Engineer: The target is YtrA, a bacterial helix-turn-helix transcriptional repressor, and the binder is a 72-residue miniprotein with two helices.

Target sequence: MIIINDRSPIPIYRQIVEALRREIFSGVYEPDSRFPSIRELSAELKVNPATISKAFQELESDNLIYFKRGQGAFVTPQNEDKVLKQIKIEIMRKIEEIVKNSVTMGLSRAHLKNIFETVLDNQEVK

Starting binder: SETLEEFFEELERVFEELREIRRRLERERRRNPGDEEAERLYRAFSFFFYQAAEVYAEFFDIYVRYRERRRR

Folding the sequences together gives this model.
């Protein structure tokens, strides 16, 4: 189930893209199965169809869904390398946001650099 | 190339190191009552750690579901 948080600083369009991407990666939709229509999602989420359409364009651009003439959208089969690449991108984006918020809470740039260097040095211990 | 299993094993190690850093900051705070910088650092890093842990948990769940699908 997709949950939209109106109070989040993340635009609703982005929240929809991220939620649908996670559902595709987690196997909610069978490969090559019919993907929900723009109208179905617009009604379910109570979001303007244009916003859903924008999310679909991004999913298609990332080759996560595809369209068949006269039949709507379908789920593109995924492979491990593609899933890993997209997971890394999304994790990095979320961590960047968390780092920015942590700086607001008083975690200085120097503190963050030292912390991550400590973690990285431990990874290189051989 | 790197696998999803290898990637999440590495993330787990990173989170164990972050957890240890949080524990060290907690001890430093307790040993220095009234030190506002120690308190601020502990709270800020704890905020970072728990937020990052939620991200890890979310994607670990996706990985587990992906792995189960591959076994079918």
């Amino acid at each position: 189930m997709i949950i939209i948080n109106d109070r989040s600083p993340i635009p609703i369009y982005r929240q929809i893209v991220e939620a649908l991407r996670r559902e595709i990666f987690s196997g909610v939709y069978e490969p090559d199965s019919r993907f929900p229509s723009i109208r179905e999602l617009s009604a379910e989420l109570k979001v303007n169809p244009a916003t859903i359409s924008k999310a679909f364009q991004e999913l298609e651009s990332d080759n996560l869904i595809y369209f068949k003439r006269g039949q709507g959208a379908f789920v593109t089969p995924q492979n491990e390398d593609k899933v890993l690449k997209q997971i890394k991108i999304e994790i990095m984006r979320k961590i960047e946001e968390i780092v920015k918020n942590s700086v607001t809470m008083g975690l200085s740039r120097a503190h963050l650099k030292n912390i991550f260097e400590t973690v990285l040095d431990n990874q290189e211990v051989k | 190339s790197e696998t999803l299993e290898e990637f999440f094993e590495e993330l787990e190690r990173v989170f164990e190191e972050l957890r240890e850093i949080r524990r060290r900051l907690e001890r430093e705070r307790r040993r220095n009552p009234g030190d506002e910088e120690a308190e601020r650092l502990y709270r800020a890093f704890s905020f970072f750690f728990y937020q990052a842990a939620e991200v890890y948990a979310e994607f670990f769940d996706i990985y587990v579901r992906y792995r189960e699908r591959r076994r079918r």

Where is the site?

Analyst: It runs along the target's C-terminal helices, from E80 to N122, and takes in the stretch from R22 to E30. All structures and outcomes here are computed, not measured. Each round mutates the parent sequence, the best binder so far, which is replaced only when a variant beats it.

Engineer: Is F7Q/R13L/I21L/E58V expected to keep, gain or lose binding?

Analyst: Likely to lose a great deal. No reliable complex emerges. Binder F7 lies against target L84, K88 and I91, and E58 pairs with target R22. Polar glutamine probably suits that greasy patch poorly, but the mutations cannot be separated.

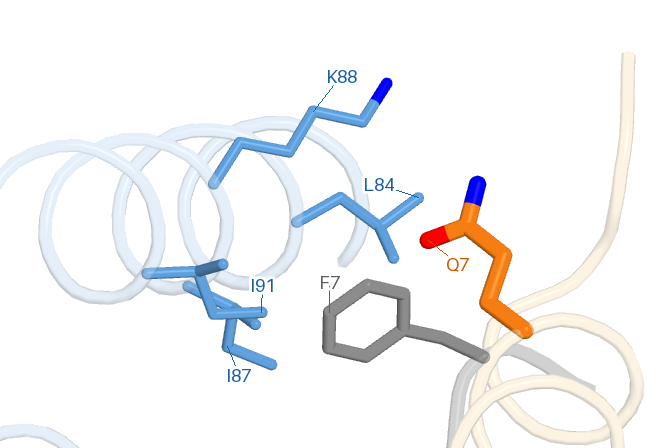
F7Q near target L84, K88 and I91, with the old side chain gray, the new one orange and target residues blue. In every panel, a dashed line is a polar contact in that particular model; the text counts only contacts that most of the models share.

Engineer: Which way does L4E/L11K/F48M/F59W shift predicted affinity?

Analyst: Sharply downward, with no dependable placement. In the parent sequence, F48 meets target I98, V99 and F116, while F59 meets I87 and I91. Reshaping both while putting charges in place of leucines may disrupt the hydrophobic face.

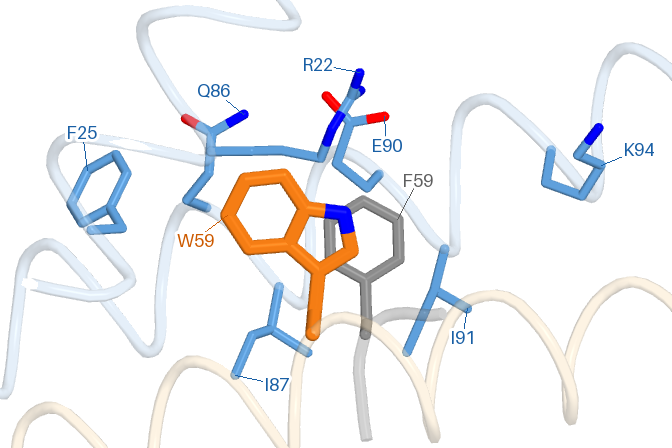
F59W among target I87, E90, I91 and K94.

Engineer: How does F47Y compare with the parent sequence?

Analyst: It is predicted to outperform it and is carried forward. The ring, on the binder's second helix, keeps target N101 and M105, reaches S102 and now hydrogen-bonds to N101. The added hydroxyl seems to suit this partly polar edge.

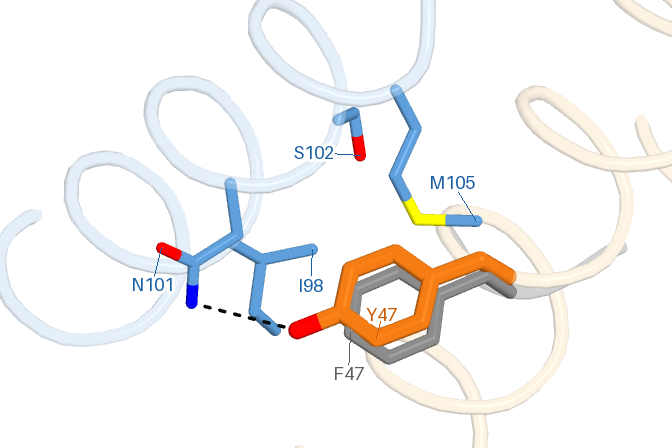
F47Y beside target N101, S102 and M105.

Engineer: Is I62V/Y66R predicted to be the better binder?

Analyst: Yes, and both mutations stay. Binder V62 keeps target R22 and F25 and adds S26. Where Y66 hydrogen-bonded to the backbone of target E80, R66 forms a salt bridge with that residue and bonds to the F25 backbone. Either mutation could outweigh binder L4 losing its hold on E80.

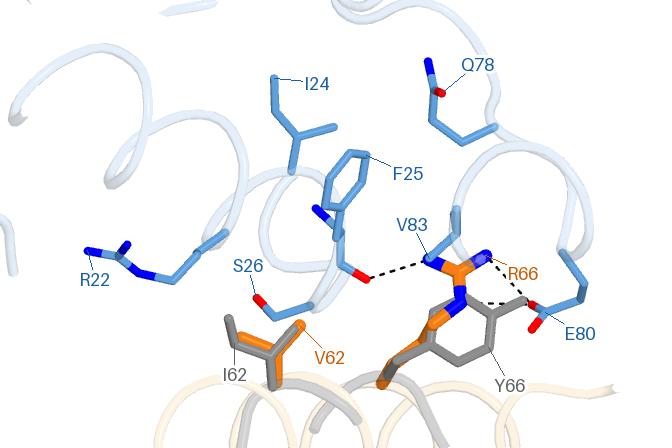
Y66R and I62V near target R22, F25, S26 and E80.

Engineer: Should L4I/L11M/R43L/F45A keep, gain or lose binding?

Analyst: A large loss is likely, and the model cannot settle on a complex. Binder L4 contacts target V83 and L84, and F45 covers L107 and I115. Removing that ring is a plausible cause, though it is not tested alone.

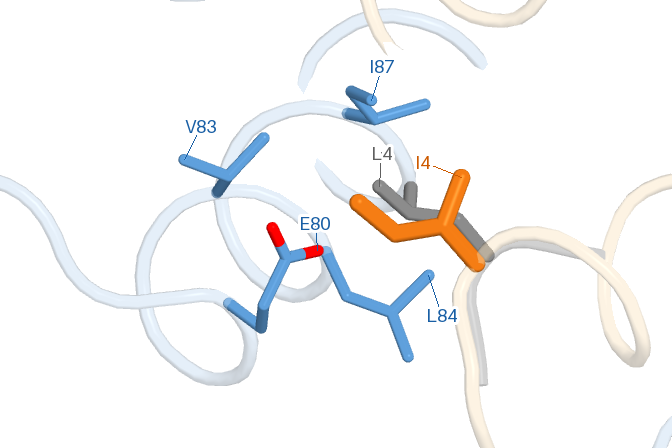
L4I near target V83 and L84.

Engineer: Predict the direction in which V14A/I21E/E58L/F59Y moves affinity.

Analyst: Likely upward, so this becomes the parent sequence. On the first helix, A14 meets target F116, and E21 adds a hydrogen bond to H111 while keeping I115. On the second, L58 stays against target R22 but gives up salt bridges to R22 and K94, and Y59 trades K94 for R22. Closer nonpolar fit and the new bond may compensate, but the credit belongs to the set.

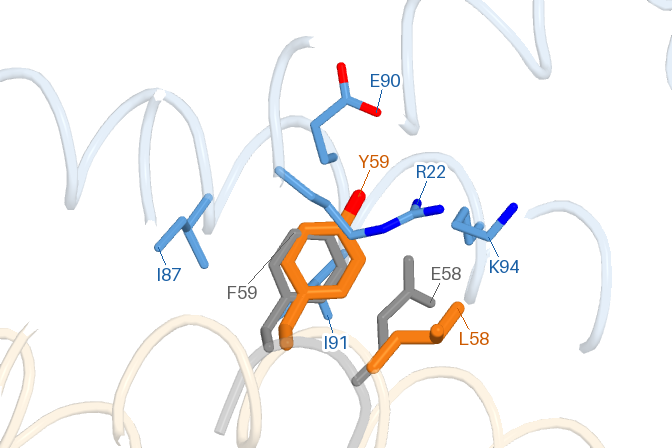
F59Y and E58L near target R22, I87, E90 and I91.

Engineer: Where does R24M/F48W/R65D/R66N stand against the parent sequence?

Analyst: It is predicted to fall far short, with no trustworthy binding mode. Binder R65 and R66 pair with target E23 and E80, which neither replacement can do. Tryptophan may also crowd the space around F48.

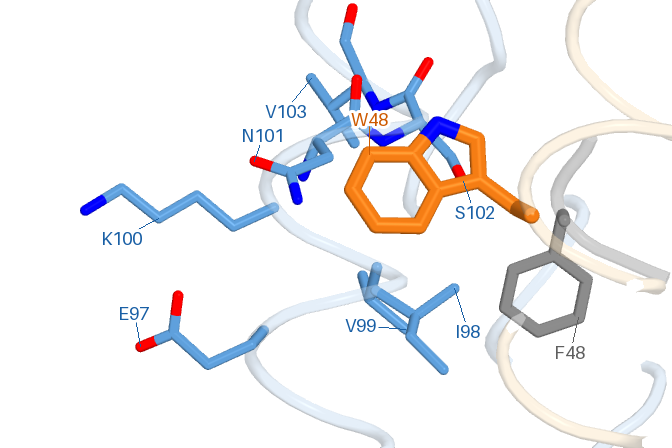
F48W, laid onto the earlier design's pose, near target I98, V99 and S102.

Engineer: Does L58E/R66Y make a better binder in the predictions?

Analyst: No, a worse one. Binder E58 regains its salt bridge to target R22, and Y66 its bond to the E80 backbone. However, the salt bridges from binder positions 66 and 65 to target E80 and E23 disappear, which may cost more.

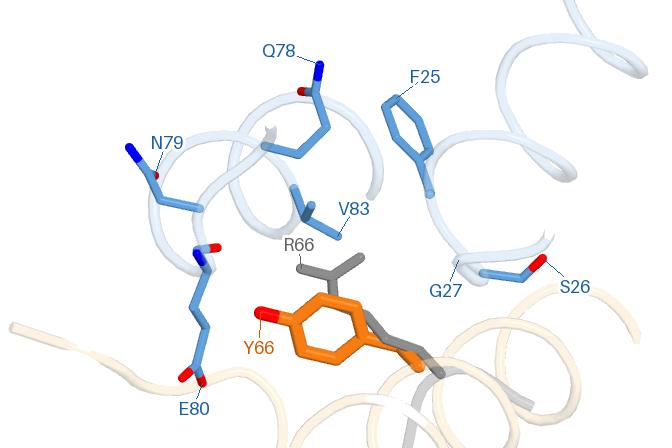
R66Y near target F25, S26, E80 and V83.

Engineer: Do you expect E10H/L18I/F48L/Y59I to keep, gain or lose binding?

Analyst: Likely to lose heavily. There is no credible complex to inspect. Binder L18 and F48 both contact target F116, and Y59 spans R22, I87, E90 and I91. Smaller aliphatic side chains may leave gaps where the rings sat.

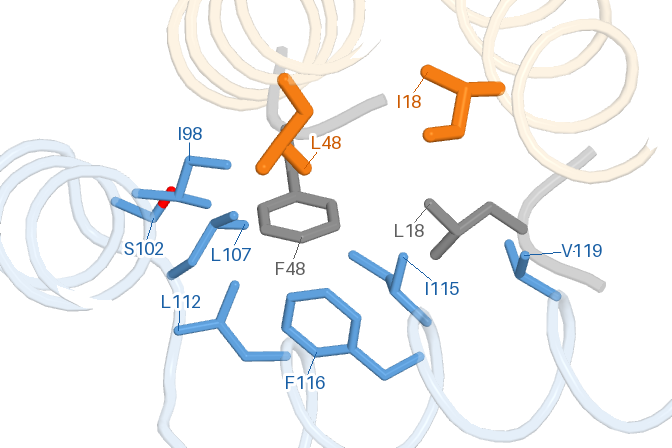
F48L and L18I near target I98, L112, I115 and F116.

Engineer: In which direction does E10F/L11F/E21D/F48Y take affinity?

Analyst: Steeply downward in the model. Binder F11 reaches target I91 and F116, but F10 finds no stable partner, and the shorter D21 loses H111 and I115. Y48 swaps target V99 for L107 and brings a hydroxyl into mostly nonpolar surroundings, another possible cost.

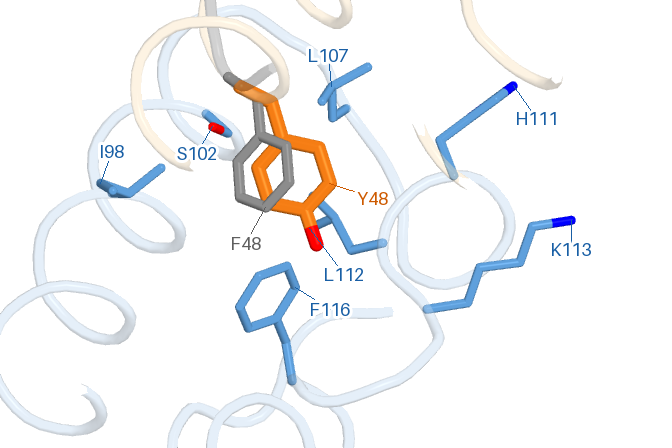
F48Y among target I98, S102, L112 and F116.

Engineer: How does V62I measure up to the parent sequence?

Analyst: It is predicted to fall far below it. Isoleucine keeps target R22 and F25 but loses S26, while binder Y59 picks up K94. The extra carbon may disturb a tight fit, though these small contact changes hardly explain so large a drop.

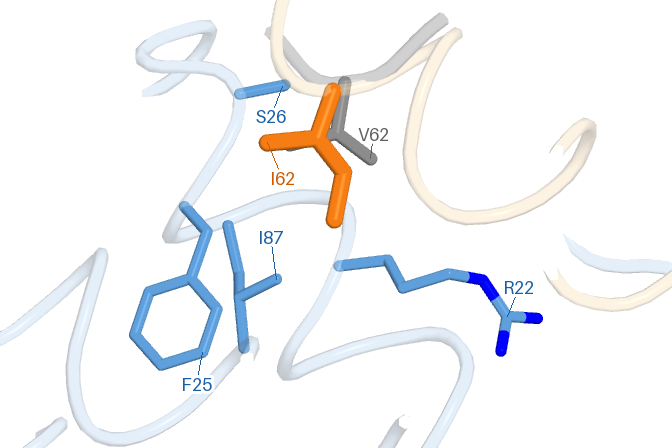
V62I beside target R22, F25 and S26.

Engineer: Is L11R/E17D/Y47A/R69K predicted to bind better?

Analyst: No, much worse, and its placement is unresolved. Alanine removes the binder's ring and hydrogen bond at target N101, and R11 puts charge where leucine met V119. Lysine may also not reproduce R69's bond to the target's G27 backbone.

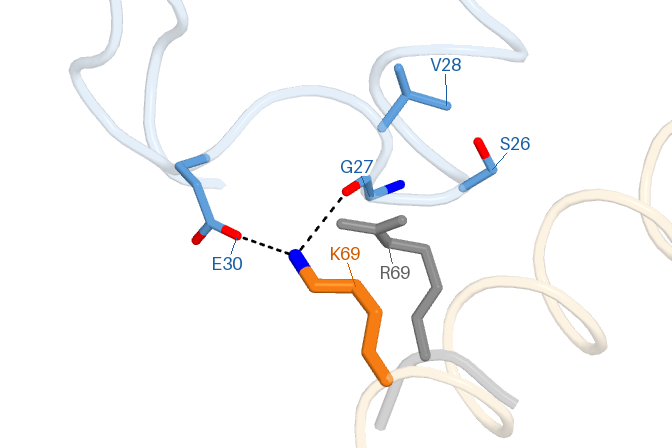
R69K near target G27 and V28.

Engineer: Is F7V/E10F likely to keep, gain or lose binding?

Analyst: Likely to lose. Binder F10 now contacts target F116, V119, L120 and Q123, but V7 gives up L84 and I91 and only grazes K88. Binder E2 also loses its salt bridge to K88. The new contacts apparently cannot offset a loosened N-terminal end.

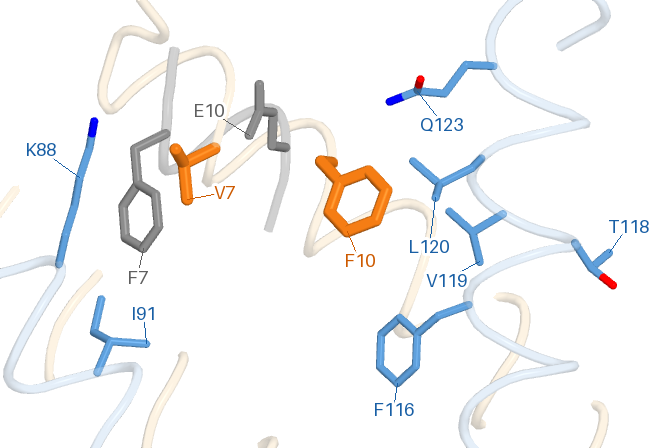
F7V and E10F near target K88, I91, F116 and V119.

Engineer: Predict how E2H/F48L/Q51N/Y59Q shifts affinity.

Analyst: Affinity likely drops a long way. Binder H2 loses the salt bridge to target K88, L48 only skims the patch phenylalanine filled, and Q59 retains just I91. N51 still meets target I98. The smaller side chains at 48 and 59 probably leave the interface underfilled.

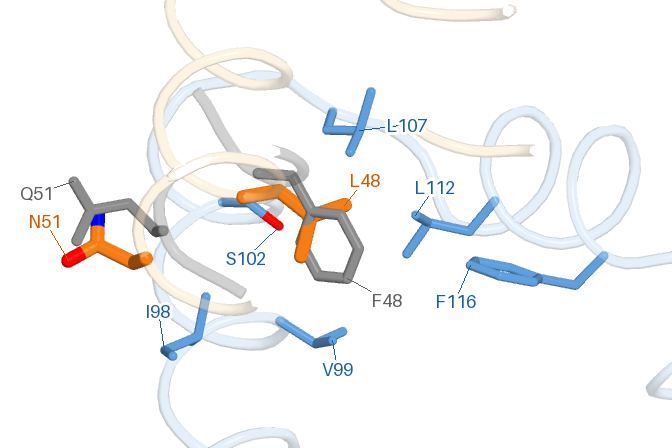
F48L and Q51N near target I98, V99 and L112.

Engineer: How does R40I compare with the parent sequence?

Analyst: It is predicted to match it closely and is not adopted. Binder R40 only brushes target M105, while isoleucine rests against G106. With small gains and losses elsewhere, this peripheral position seems to matter little.

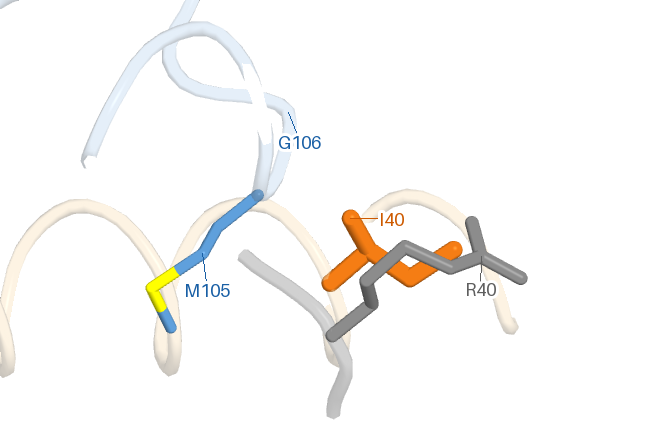
R40I beside target M105 and G106.

Engineer: Is R66F/R69A the stronger predicted binder?

Analyst: No, it is predicted weaker. Binder F66 contacts target S26, E80 and V83 and makes a main-chain bond to S26, but loses the E80 salt bridge and the F25 bond. A69 loses the bond to target G27 and contact with V28. This end of the site appears to prefer long hydrogen-bond donors.

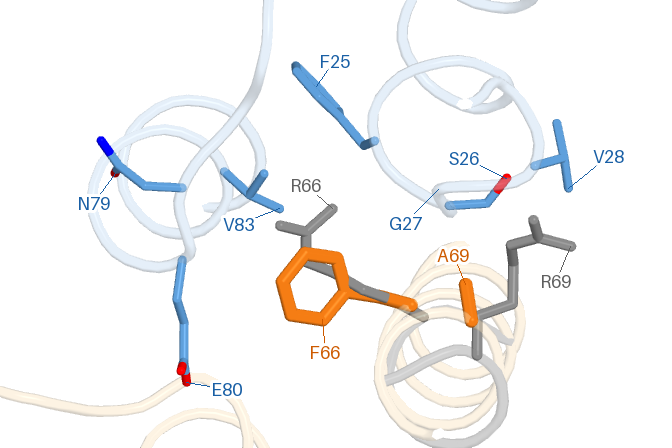
R66F and R69A near target F25, S26, G27 and E80.

Engineer: Which design is best overall?

Analyst: The one from round six, carrying V14A/I21E/F47Y/E58L/F59Y/I62V/Y66R. It is predicted to bind far better than the start, with a confidently modelled interface.

Final sequence: SETLEEFFEELERAFEELREERRRLERERRRNPGDEEAERLYRAFSYFFYQAAEVYALYFDVYVRRRERRRR

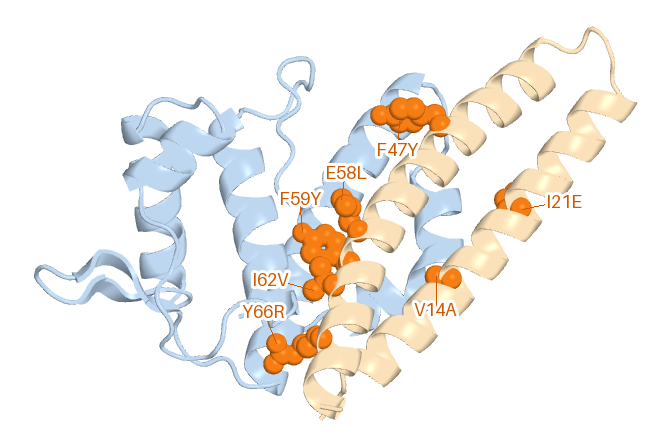
The final complex, with the target pale blue, the binder pale orange and side chains that differ from the start as orange spheres.

Engineer: What does this target want from a binder?

Analyst: The predictions favor aromatic rings along its hydrophobic face: binder F7 at target L84 and I91, F45 at L107 and I115, F48 between I98 and F116, and Y59 at I87 and I91. Around them, they favor polar partners: binder Y47 for target N101, E21 for H111, E2 for K88, and arginines at 65, 66 and 69 for E23, E80 and the G27 backbone. Binder position 62 does better with valine than isoleucine.

They disfavor shrinking those rings, putting charge at binder position 11 or removing those arginines. Every variant that replaces F48 fares far worse, though always alongside other mutations. Only the preferences for Y47 and V62 rest on single mutations; the rest are inferred from contacts and combined changes.